Sequence edits to a nanobody against a DUF503-containing protein from Bacteria

The target was a protein containing DUF503, from Bacteria, and the binder was a nanobody; residues are numbered sequentially along each chain as shown.

Target sequence: MGMVIGFGTISLRLPENNTLKGKRKIIKSILGKMKNTFNVSAAEVDYNDVHRKAEIGFSMVGNETGHINSKMDKLINMVDDSGIAELIDTQIEIMHC

Starting nanobody, the first working design: QVQLVETGGGSVQAGDSLTLSCAASERLDSFNLLGWYRQVPGKEREPVAALLVADDSANYADSVEGRFTISRDNAKNTMYLRMSSLKPEDTAVYYCAAIRFRRGKPALAYWGQGTQVTVSS

A model of the two together, with the target as the first chain:
Amino acid sequence: MGMVIGFGTISLRLPENNTLKGKRKIIKSILGKMKNTFNVSAAEVDYNDVHRKAEIGFSMVGNETGHINSKMDKLINMVDDSGIAELIDTQIEIMHC
Amino acid sequence: QVQLVETGGGSVQAGDSLTLSCAASERLDSFNLLGWYRQVPGKEREPVAALLVADDSANYADSVEGRFTISRDNAKNTMYLRMSSLKPEDTAVYYCAAIRFRRGKPALAYWGQGTQVTVSS
Repeated sequence: MGMVIGFGTISLRLPENNTLKGKRKIIKSILGKMKNTFNVSAAEVDYNDVHRKAEIGFSMVGNETGHINSKMDKLINMVDDSGIAELIDTQIEIMHC
Repeated sequence: QVQLVETGGGSVQAGDSLTLSCAASERLDSFNLLGWYRQVPGKEREPVAALLVADDSANYADSVEGRFTISRDNAKNTMYLRMSSLKPEDTAVYYCAAIRFRRGKPALAYWGQGTQVTVSS
């Protein structure tokens, strides 16, 4: 049973947002939901000064590859279903030994 | 040409504390994820801790949560693993790792050469 690190990025568009203050509120809400629901480290890692785009980086440590993959899929679906941000792309990786 | 060098390993008794260091040849804030792994002979290498550089938040394996702390000092280009309440089952070779995310390509991972930690009962 292999321990793994799951990590990746989620690329978002915020089509109805027109201020950096508005963006930071939206992203803070998304990050809070990710952390509270999935016990994950998450933070904005790119496009910090761009009010209609965001890149969120995340990482999690787990006991099984299948469990981590399932958590990452559920995390991505939650962000996609939020209705306040448009999912553009995801890139996920699992780091074994 | 990224180089990572672990120091601080050694032999200690159960209940002791030990801090591992990992010096990097590049600035730590040029990476996205920092981590520590360990390997017991005959077993798979396992993650111990990971630190997301953007906000310094950490995740830990269940077996070390509450006992181990990953941290970094950017001025020294060094990351740390502070290990307390050590148990014989923590005996392993410990490796540090640094990961750089790349859009559209697999992440780049850099590893140290390892340092032995031995915990006697």

The structures and outcomes below are a computer model's view of the interface, not laboratory measurements.

The D55L and I99F variant of the binder was predicted to engage the target far less strongly than the working design did. In the working design, Asp55 in CDR2 formed a salt bridge with the target's Lys35 and packed against Ala43, while Ile99 in CDR3 packed on Phe7 and Met95. The variant had no reliable predicted placement, so its new contacts cannot be read. Leucine carries no charge to pair with Lys35, which may have contributed. The working design stayed as it was.

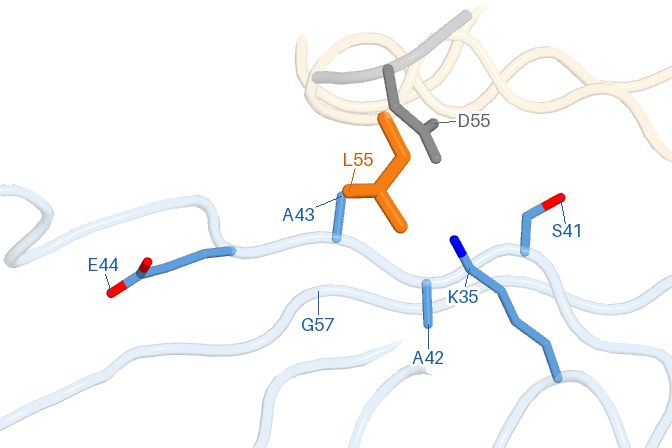
Close-up of D55L laid onto the earlier design's pose, with the old side chain gray, the new one orange and target residues, including Lys35 and Ala43, blue. Dashes in these pictures mark polar contacts in a single prediction; the text goes by what most predictions agree on, which may be fewer bonds.

After A97T and A107S, both in CDR3, the binder was predicted to bind more tightly. Ala97 had no steady contact with the target, and Thr97 only grazed Met95. Residue 107 kept its packing on the target's Phe7 and its backbone hydrogen bond to Glu93, and Ser107 added a side-chain hydrogen bond to Glu93. A small polar group beside an acidic residue plausibly helped, though the edits were not tested separately. This design became the working design.

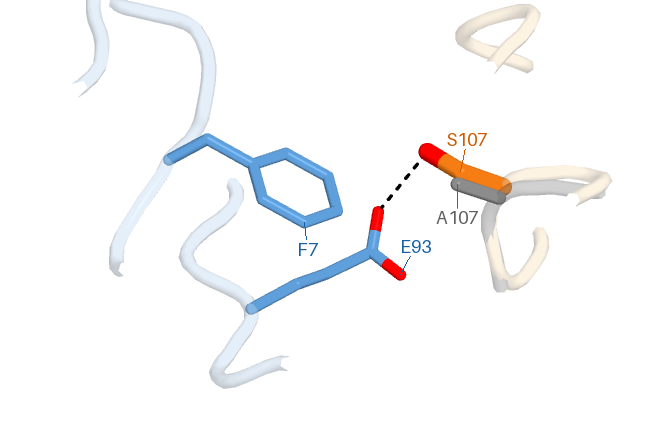
Close-up of A107S, with the target's Phe7 and Glu93.

For the N32K and F101L variant, the interface with the target was predicted to be far worse. Asn32 in CDR1 had made only slight contact with the target's Val45, whereas Phe101 in CDR3 had packed on Phe7 and Thr9. No dependable pose emerged for the variant. Leucine is greasy but lacks an aromatic ring, so it may have filled the place of Phe101 poorly; the effect of Lys32 cannot be separated. The edits were not carried forward.

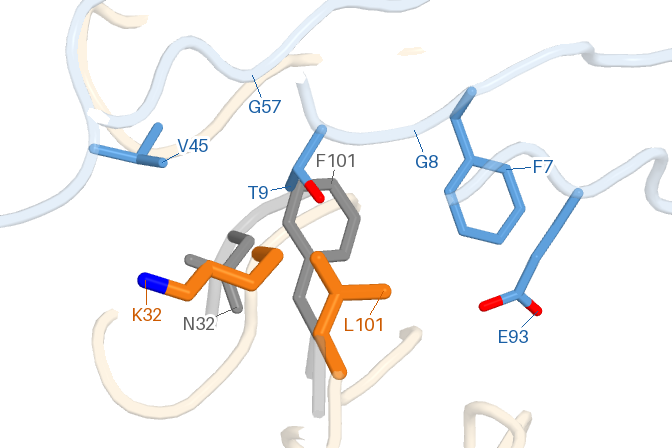
Close-up of F101L and N32K, with target residues including Phe7, Thr9 and Val45.

What L52I and A58S produced, where the target was concerned, was much weaker predicted binding. Both positions lie in CDR2. Leu52 had packed on the target's Ser41, Ala42, Ala43 and Gly57, and Ala58 had lightly touched Ser41. The model could not place the variant with confidence. Both changes are chemically mild, and without a usable pose the contacts do not explain the size of the loss. The working design was retained.

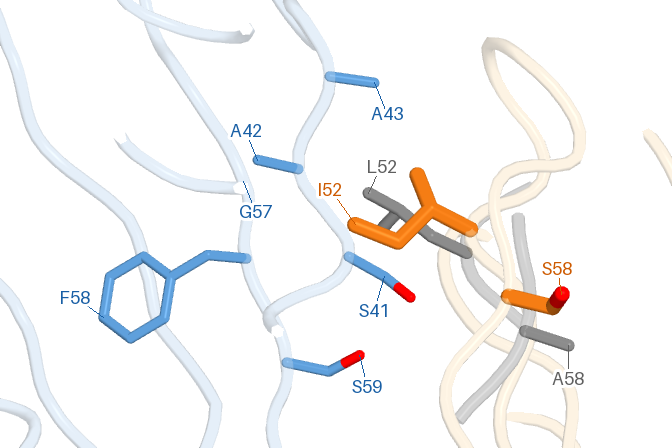
Close-up of L52I and A58S, with target residues including Ser41, Ala42, Ala43 and Gly57.

The predicted outcome for K105P and A109V was a loss of affinity. In CDR3, Lys105 had made a backbone hydrogen bond to the target's Gln91; Pro105 packed on Glu93 instead. Val109 packed on Met95, which Ala109 had only brushed. Elsewhere, the binder's Arg103 lost its packing on Tyr47. Proline's backbone is less able to hydrogen-bond, so the lost link to Gln91 may have outweighed the added packing. The working design did not change.

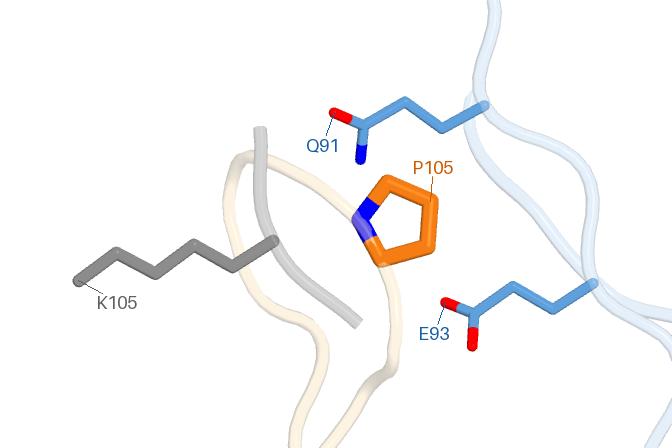
Close-up of K105P, with the target's Gln91 and Glu93.

In the A58L and R103T variant, the interaction with the target was predicted to be greatly weakened. Ala58 in CDR2 had touched the target's Ser41 lightly. Arg103 in CDR3 had formed salt bridges with Asp46 and Glu55, and had both hydrogen-bonded to and packed on Tyr47. The variant's pose was too uncertain to interpret. Threonine is uncharged and cannot replace those salt bridges, a likely part of the loss, although Leu58 may also have contributed. Neither edit was kept.

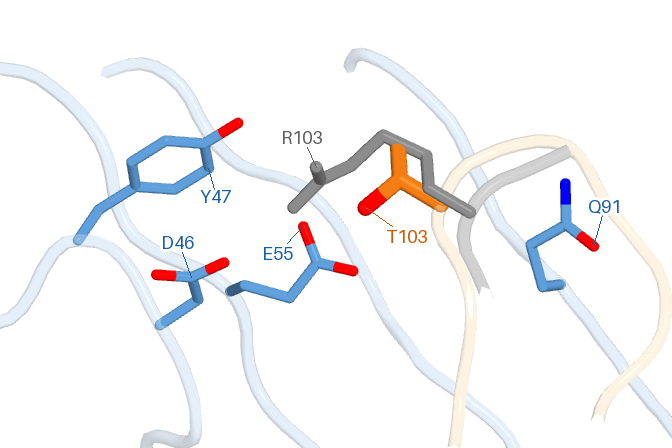
Close-up of R103T, with the target's Asp46, Tyr47, Glu55 and Gln91.

The R103G and P106S variant was predicted to engage the target far less strongly than the working design did. Here the interface could be read: Gly103 had no steady contact in place of the arginine's bonds to the target's Asp46, Glu55 and Tyr47. Pro106, also in CDR3, had lightly touched Gln91 and Glu93, and Ser106 touched only Glu93. Arg102 lost its backbone hydrogen bond to Gln91, while Trp111 gained packing on Cys97. Losing a positive charge opposite two acids probably mattered most. The working design stood.

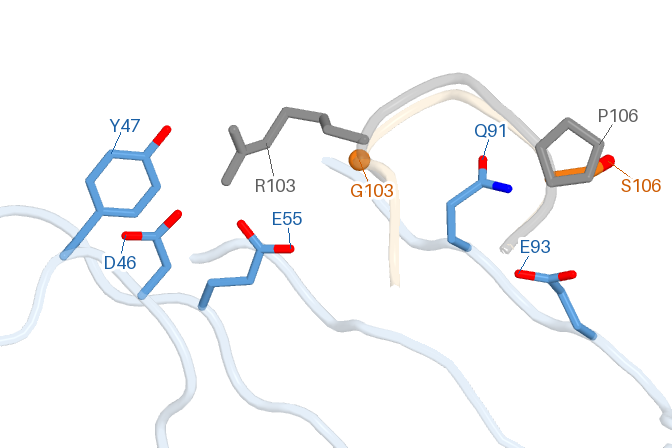
Close-up of R103G and P106S, with the target's Asp46, Tyr47, Glu55, Gln91 and Glu93.

After I99F and R102S, both in CDR3, the binder was predicted to bind much more loosely. Yet the listed contacts survived: Phe99 packed on the target's Phe7 and Met95 just as Ile99 had, and Ser102 kept the backbone hydrogen bond to Gln91. The contacts therefore do not explain the drop. The bulk of phenylalanine or the loss of the arginine's charge could be involved, but neither was isolated. The earlier residues remained in the working design.

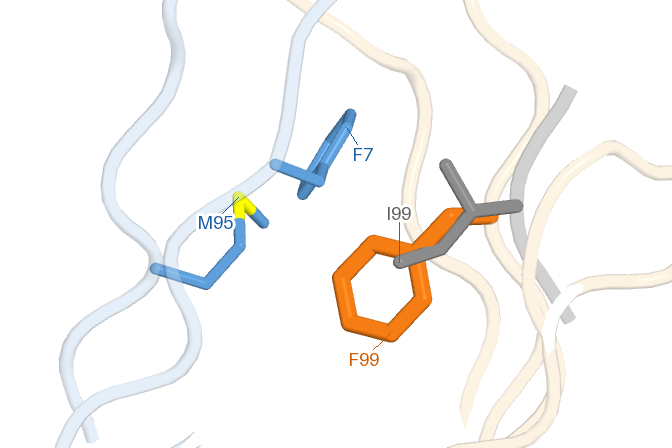
Close-up of I99F, with the target's Phe7 and Met95.

For the D55V and R103G variant, the interface with the target was predicted to be far worse. Asp55 in CDR2 had paired with the target's Lys35, and Arg103 in CDR3 with Asp46 and Glu55. Neither replacement has a charged side chain, so both sets of salt bridges became impossible, which fits the large loss. The model gave no trustworthy pose from which to judge any new contacts. The working design was left alone.

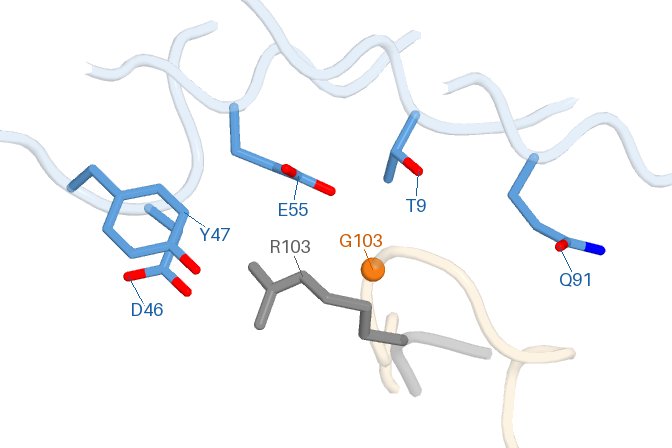
Close-up of R103G, with target residues including Asp46, Tyr47 and Glu55.

What A58I and G104T produced, where the target was concerned, was much weaker predicted binding. Ile58 in CDR2 touched the target's Ser41 no more firmly than Ala58 had. In CDR3, Gly104 had made a backbone hydrogen bond to Gln91, which Thr104 reduced to slight contact. Asn59 also lost its hydrogen bond to the backbone of Val61, though Trp111 gained packing on Cys97. The added bulk may have disturbed the fit, but the pair does not show at which position. The edits were dropped.

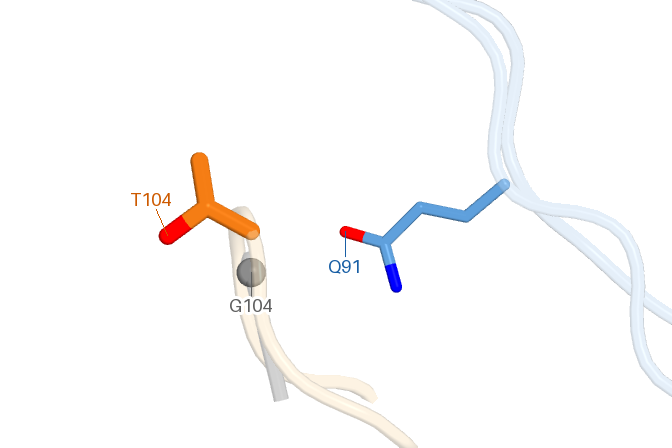
Close-up of G104T, with the target's Gln91.

The predicted outcome for D56G and A58T, both in CDR2, was a loss of affinity. Position 56 had no steady contact with the target before or after the edit, and residue 58 touched Ser41 only lightly in both designs. Trp111 even gained packing on the target's Cys97. The contacts thus offer no explanation; glycine's greater flexibility might have loosened the loop. The working design carried on unchanged.

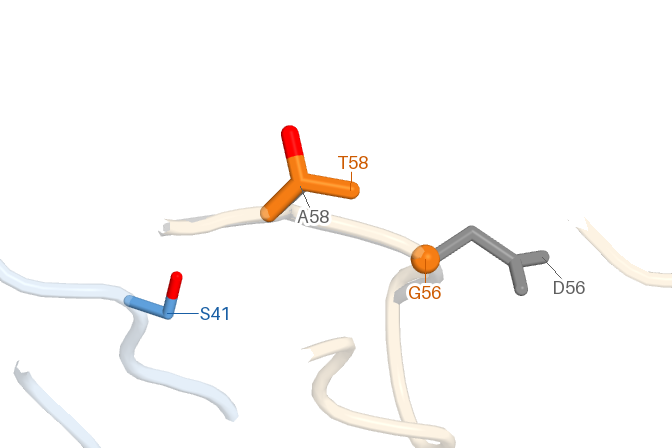
Close-up of A58T and D56G, with the target's Ser41.

In the A58T and S107Y variant, the interaction with the target was predicted to be preserved, at about the same strength. Thr58 in CDR2 made a backbone hydrogen bond to the target's Ser41, where Ala58 had made only light contact. In CDR3, Ser107 had packed on Phe7 and hydrogen-bonded to Glu93 through both backbone and side chain; Tyr107 lost those bonds but packed on Phe7, Glu93 and Met95. Broader aromatic packing may have offset the lost polar contacts. With no predicted gain, the working design was kept.

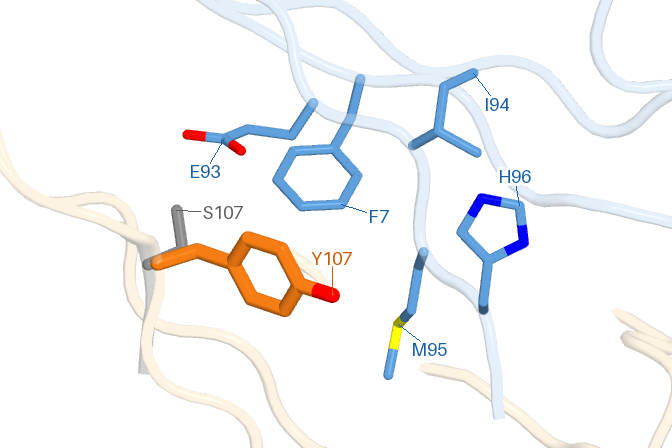
Close-up of S107Y, with target residues including Phe7, Glu93 and Met95.

The N59Y and F101L variant was predicted to engage the target far less strongly than the working design did. Asn59 in CDR2 had packed on the target's Met60 and Val61 and hydrogen-bonded to the backbone of Val61. Phe101 in CDR3 had packed on Phe7 and Thr9. No firm pose was available for the variant. Tyrosine is much larger than asparagine and may not have fitted, but the loss of the aromatic ring at 101 is confounded with it. Neither edit entered the working design.

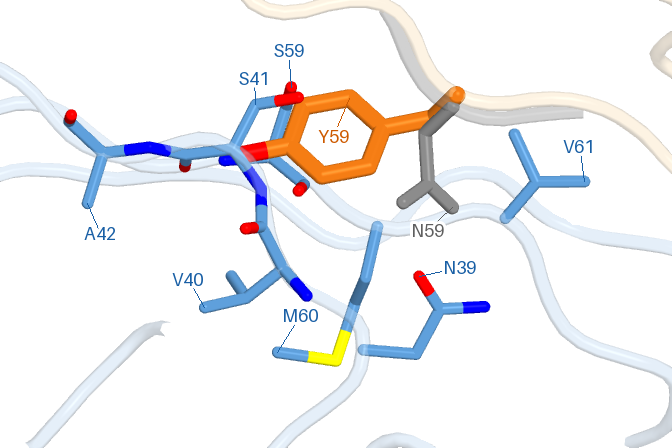
Close-up of N59Y laid onto the earlier design's pose, with target residues including Val40, Met60 and Val61.

After G104Q and S107H, both in CDR3, the binder was predicted to bind much more loosely. Gln104 kept the backbone hydrogen bond to the target's Gln91. His107 still packed on Phe7 and kept its backbone bond to Glu93, while adding packing on Gln91 and Glu93 and a hydrogen bond to the backbone of Gln91. Trp111 gained packing on Cys97. More contacts accompanied a worse prediction, so they do not account for it; a strained fit is possible. The working design remained.

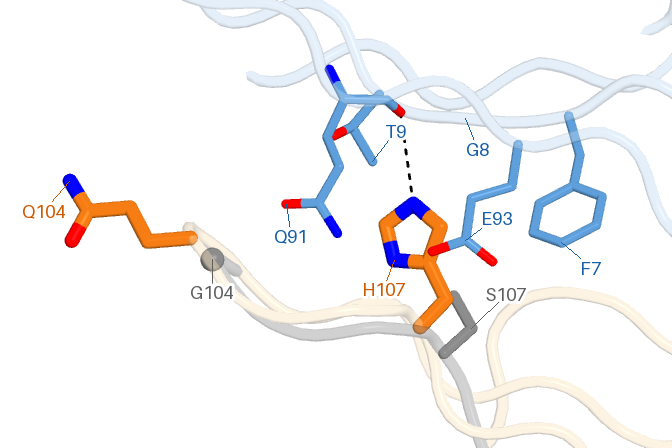
Close-up of S107H and G104Q, with target residues including Phe7, Gln91 and Glu93.

For the A50L and N59T variant, the interface with the target was predicted to be better. Both positions are in CDR2. Ala50 had only grazed the target's Ile5 and Val61, whereas Leu50 packed on both. Thr59 gave up the asparagine's contacts with Met60 and Val61 and packed on Val40. A larger greasy side chain beside isoleucine and valine is a plausible source of the gain, though the pair was not separated. Both edits joined the working design.

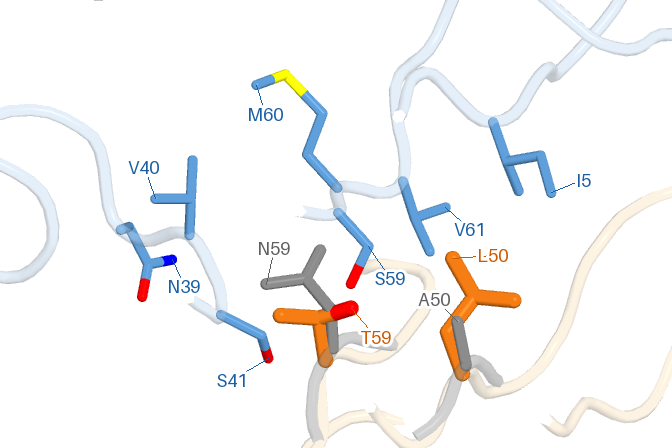
Close-up of N59T and A50L, with target residues including Ile5, Val40, Met60 and Val61.

What S57D and T59K, both in CDR2, produced, where the target was concerned, was tighter predicted binding. Ser57 had hydrogen-bonded to the target's Ser41; Asp57 kept that bond, added a backbone hydrogen bond and packed on the same residue. Lys59 packed on Asn39 as well as Val40, and Leu50 gained packing on Ser59. Longer, more polar side chains seem to suit this stretch, but the credit belongs to the pair. This variant became the working design.

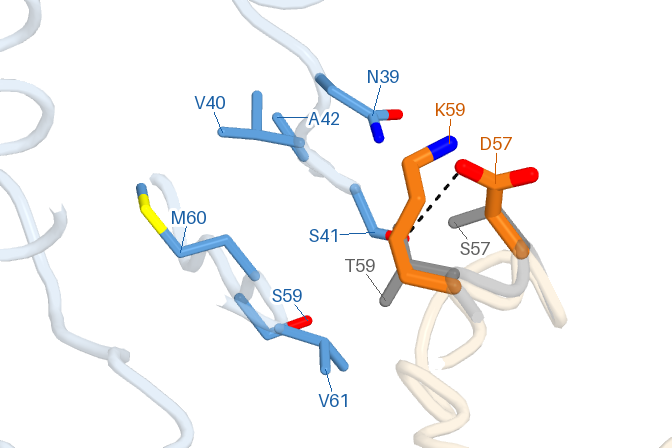
Close-up of T59K and S57D, with target residues including Asn39, Val40 and Ser41.

The predicted outcome for D57S and K59N, again in CDR2, was a loss of affinity. Ser57 kept only a side-chain hydrogen bond to the target's Ser41. Asn59 exchanged packing on Asn39 and Val40 for packing on Met60 and a hydrogen bond to the backbone of Val61. Leu50 lost its packing on Ser59. The shorter side chains probably held this edge less well, although the edits were again paired. Asp57 and Lys59 stayed in the working design.

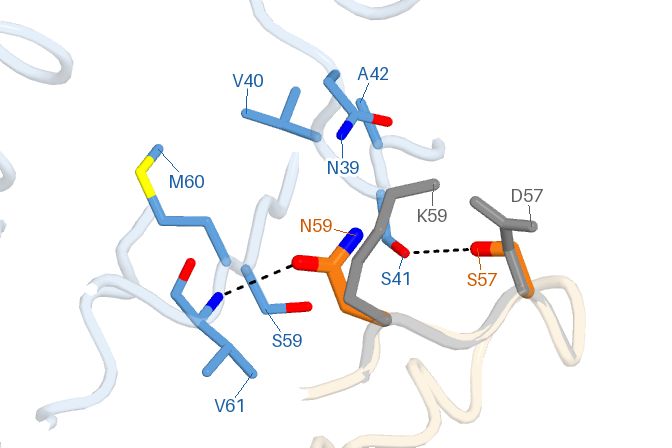
Close-up of K59N and D57S, with target residues including Asn39, Val40, Ser41 and Met60.

In the A54E and R102K variant, the interaction with the target was predicted to be greatly weakened. Ala54 in CDR2 had lightly touched the target's Ala43, Glu44 and Val45; Glu54 packed on Val45. In CDR3, Arg102 had made a backbone hydrogen bond to Gln91, but Lys102 barely reached that residue. Leu50 also lost its packing on Ser59. Placing a negative charge near Glu44 may have been unfavorable, though the lost bond at 102 is an equally possible cause. The working design was not altered.

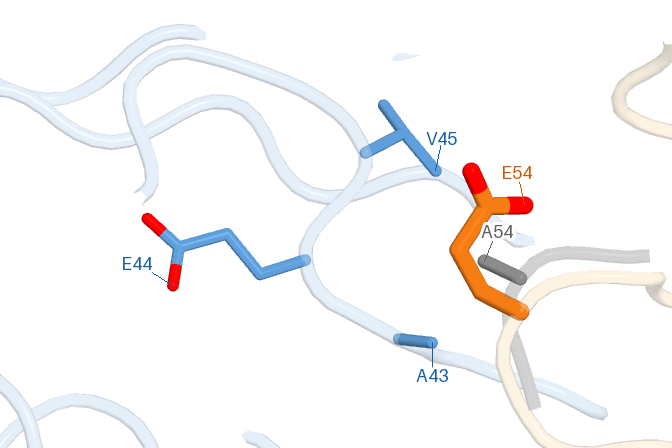
Close-up of A54E, with the target's Ala43, Glu44 and Val45.

The D57G and P106Y variant was predicted to engage the target far less strongly than the working design did. Gly57 in CDR2 kept the backbone hydrogen bond to the target's Ser41 but lost the aspartate's side-chain bond and packing. In CDR3, Tyr106 packed on Glu93, where Pro106 had made slight contact, and Lys59 gained packing on Ser41. Glycine has no side chain to replace what Asp57 supplied, a probable part of the loss, but Tyr106 may share the blame. Neither edit was adopted.

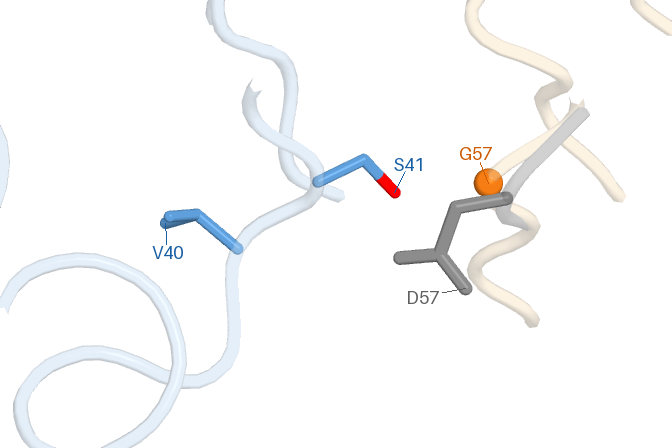
Close-up of D57G, with the target's Val40 and Ser41.

The best design overall was therefore the one carrying A50L, S57D, N59K, A97T and A107S relative to the start, and it was predicted to bind far more strongly than the starting nanobody.

Final sequence: QVQLVETGGGSVQAGDSLTLSCAASERLDSFNLLGWYRQVPGKEREPVALLLVADDDAKYADSVEGRFTISRDNAKNTMYLRMSSLKPEDTAVYYCTAIRFRRGKPSLAYWGQGTQVTVSS

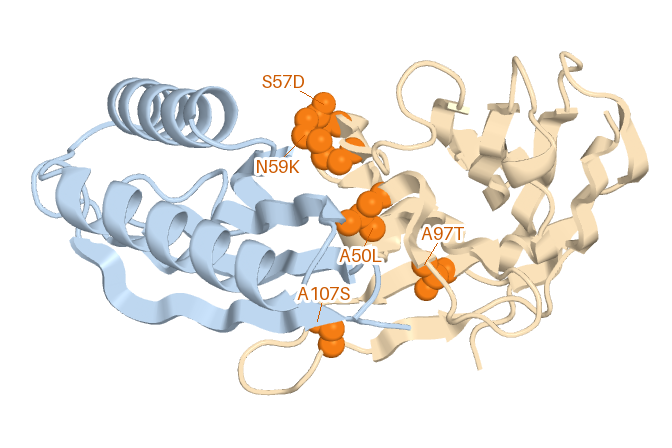
The whole final complex, with the target pale blue, the binder pale orange and the side chains that differ from the start shown as orange spheres.

Taken together, the predictions favored a binder that matched charge at two places. An acid at position 55 faced the target's Lys35, and an arginine at 103 faced Asp46 and Glu55; every variant that removed either charge was predicted to be far worse, though always alongside a second edit. Between these anchors, the target's greasy surface favored Leu50 against Ile5 and Val61, Leu52 against Ser41 to Ala43, and Ile99 and Phe101 around Phe7. Leucine at 101 fared badly in both of its pairings. At the edge near Asn39 to Ser41, Asp57 with Lys59 was favored over serine with asparagine, but their separate shares are unknown. Along Gln91 and Glu93, the predictions favored keeping the CDR3 backbone contacts, with Gly104 unchanged and a small polar residue at 107; tyrosine at 107 was predicted to do about as well in its one pairing, while histidine came with a large loss. What the predictions counseled against was uncharged residues at 55 or 103, proline at 105, and bulky aliphatic residues at 58. Added contacts alone were a poor guide, since some variants gained them and were still predicted to bind far less well.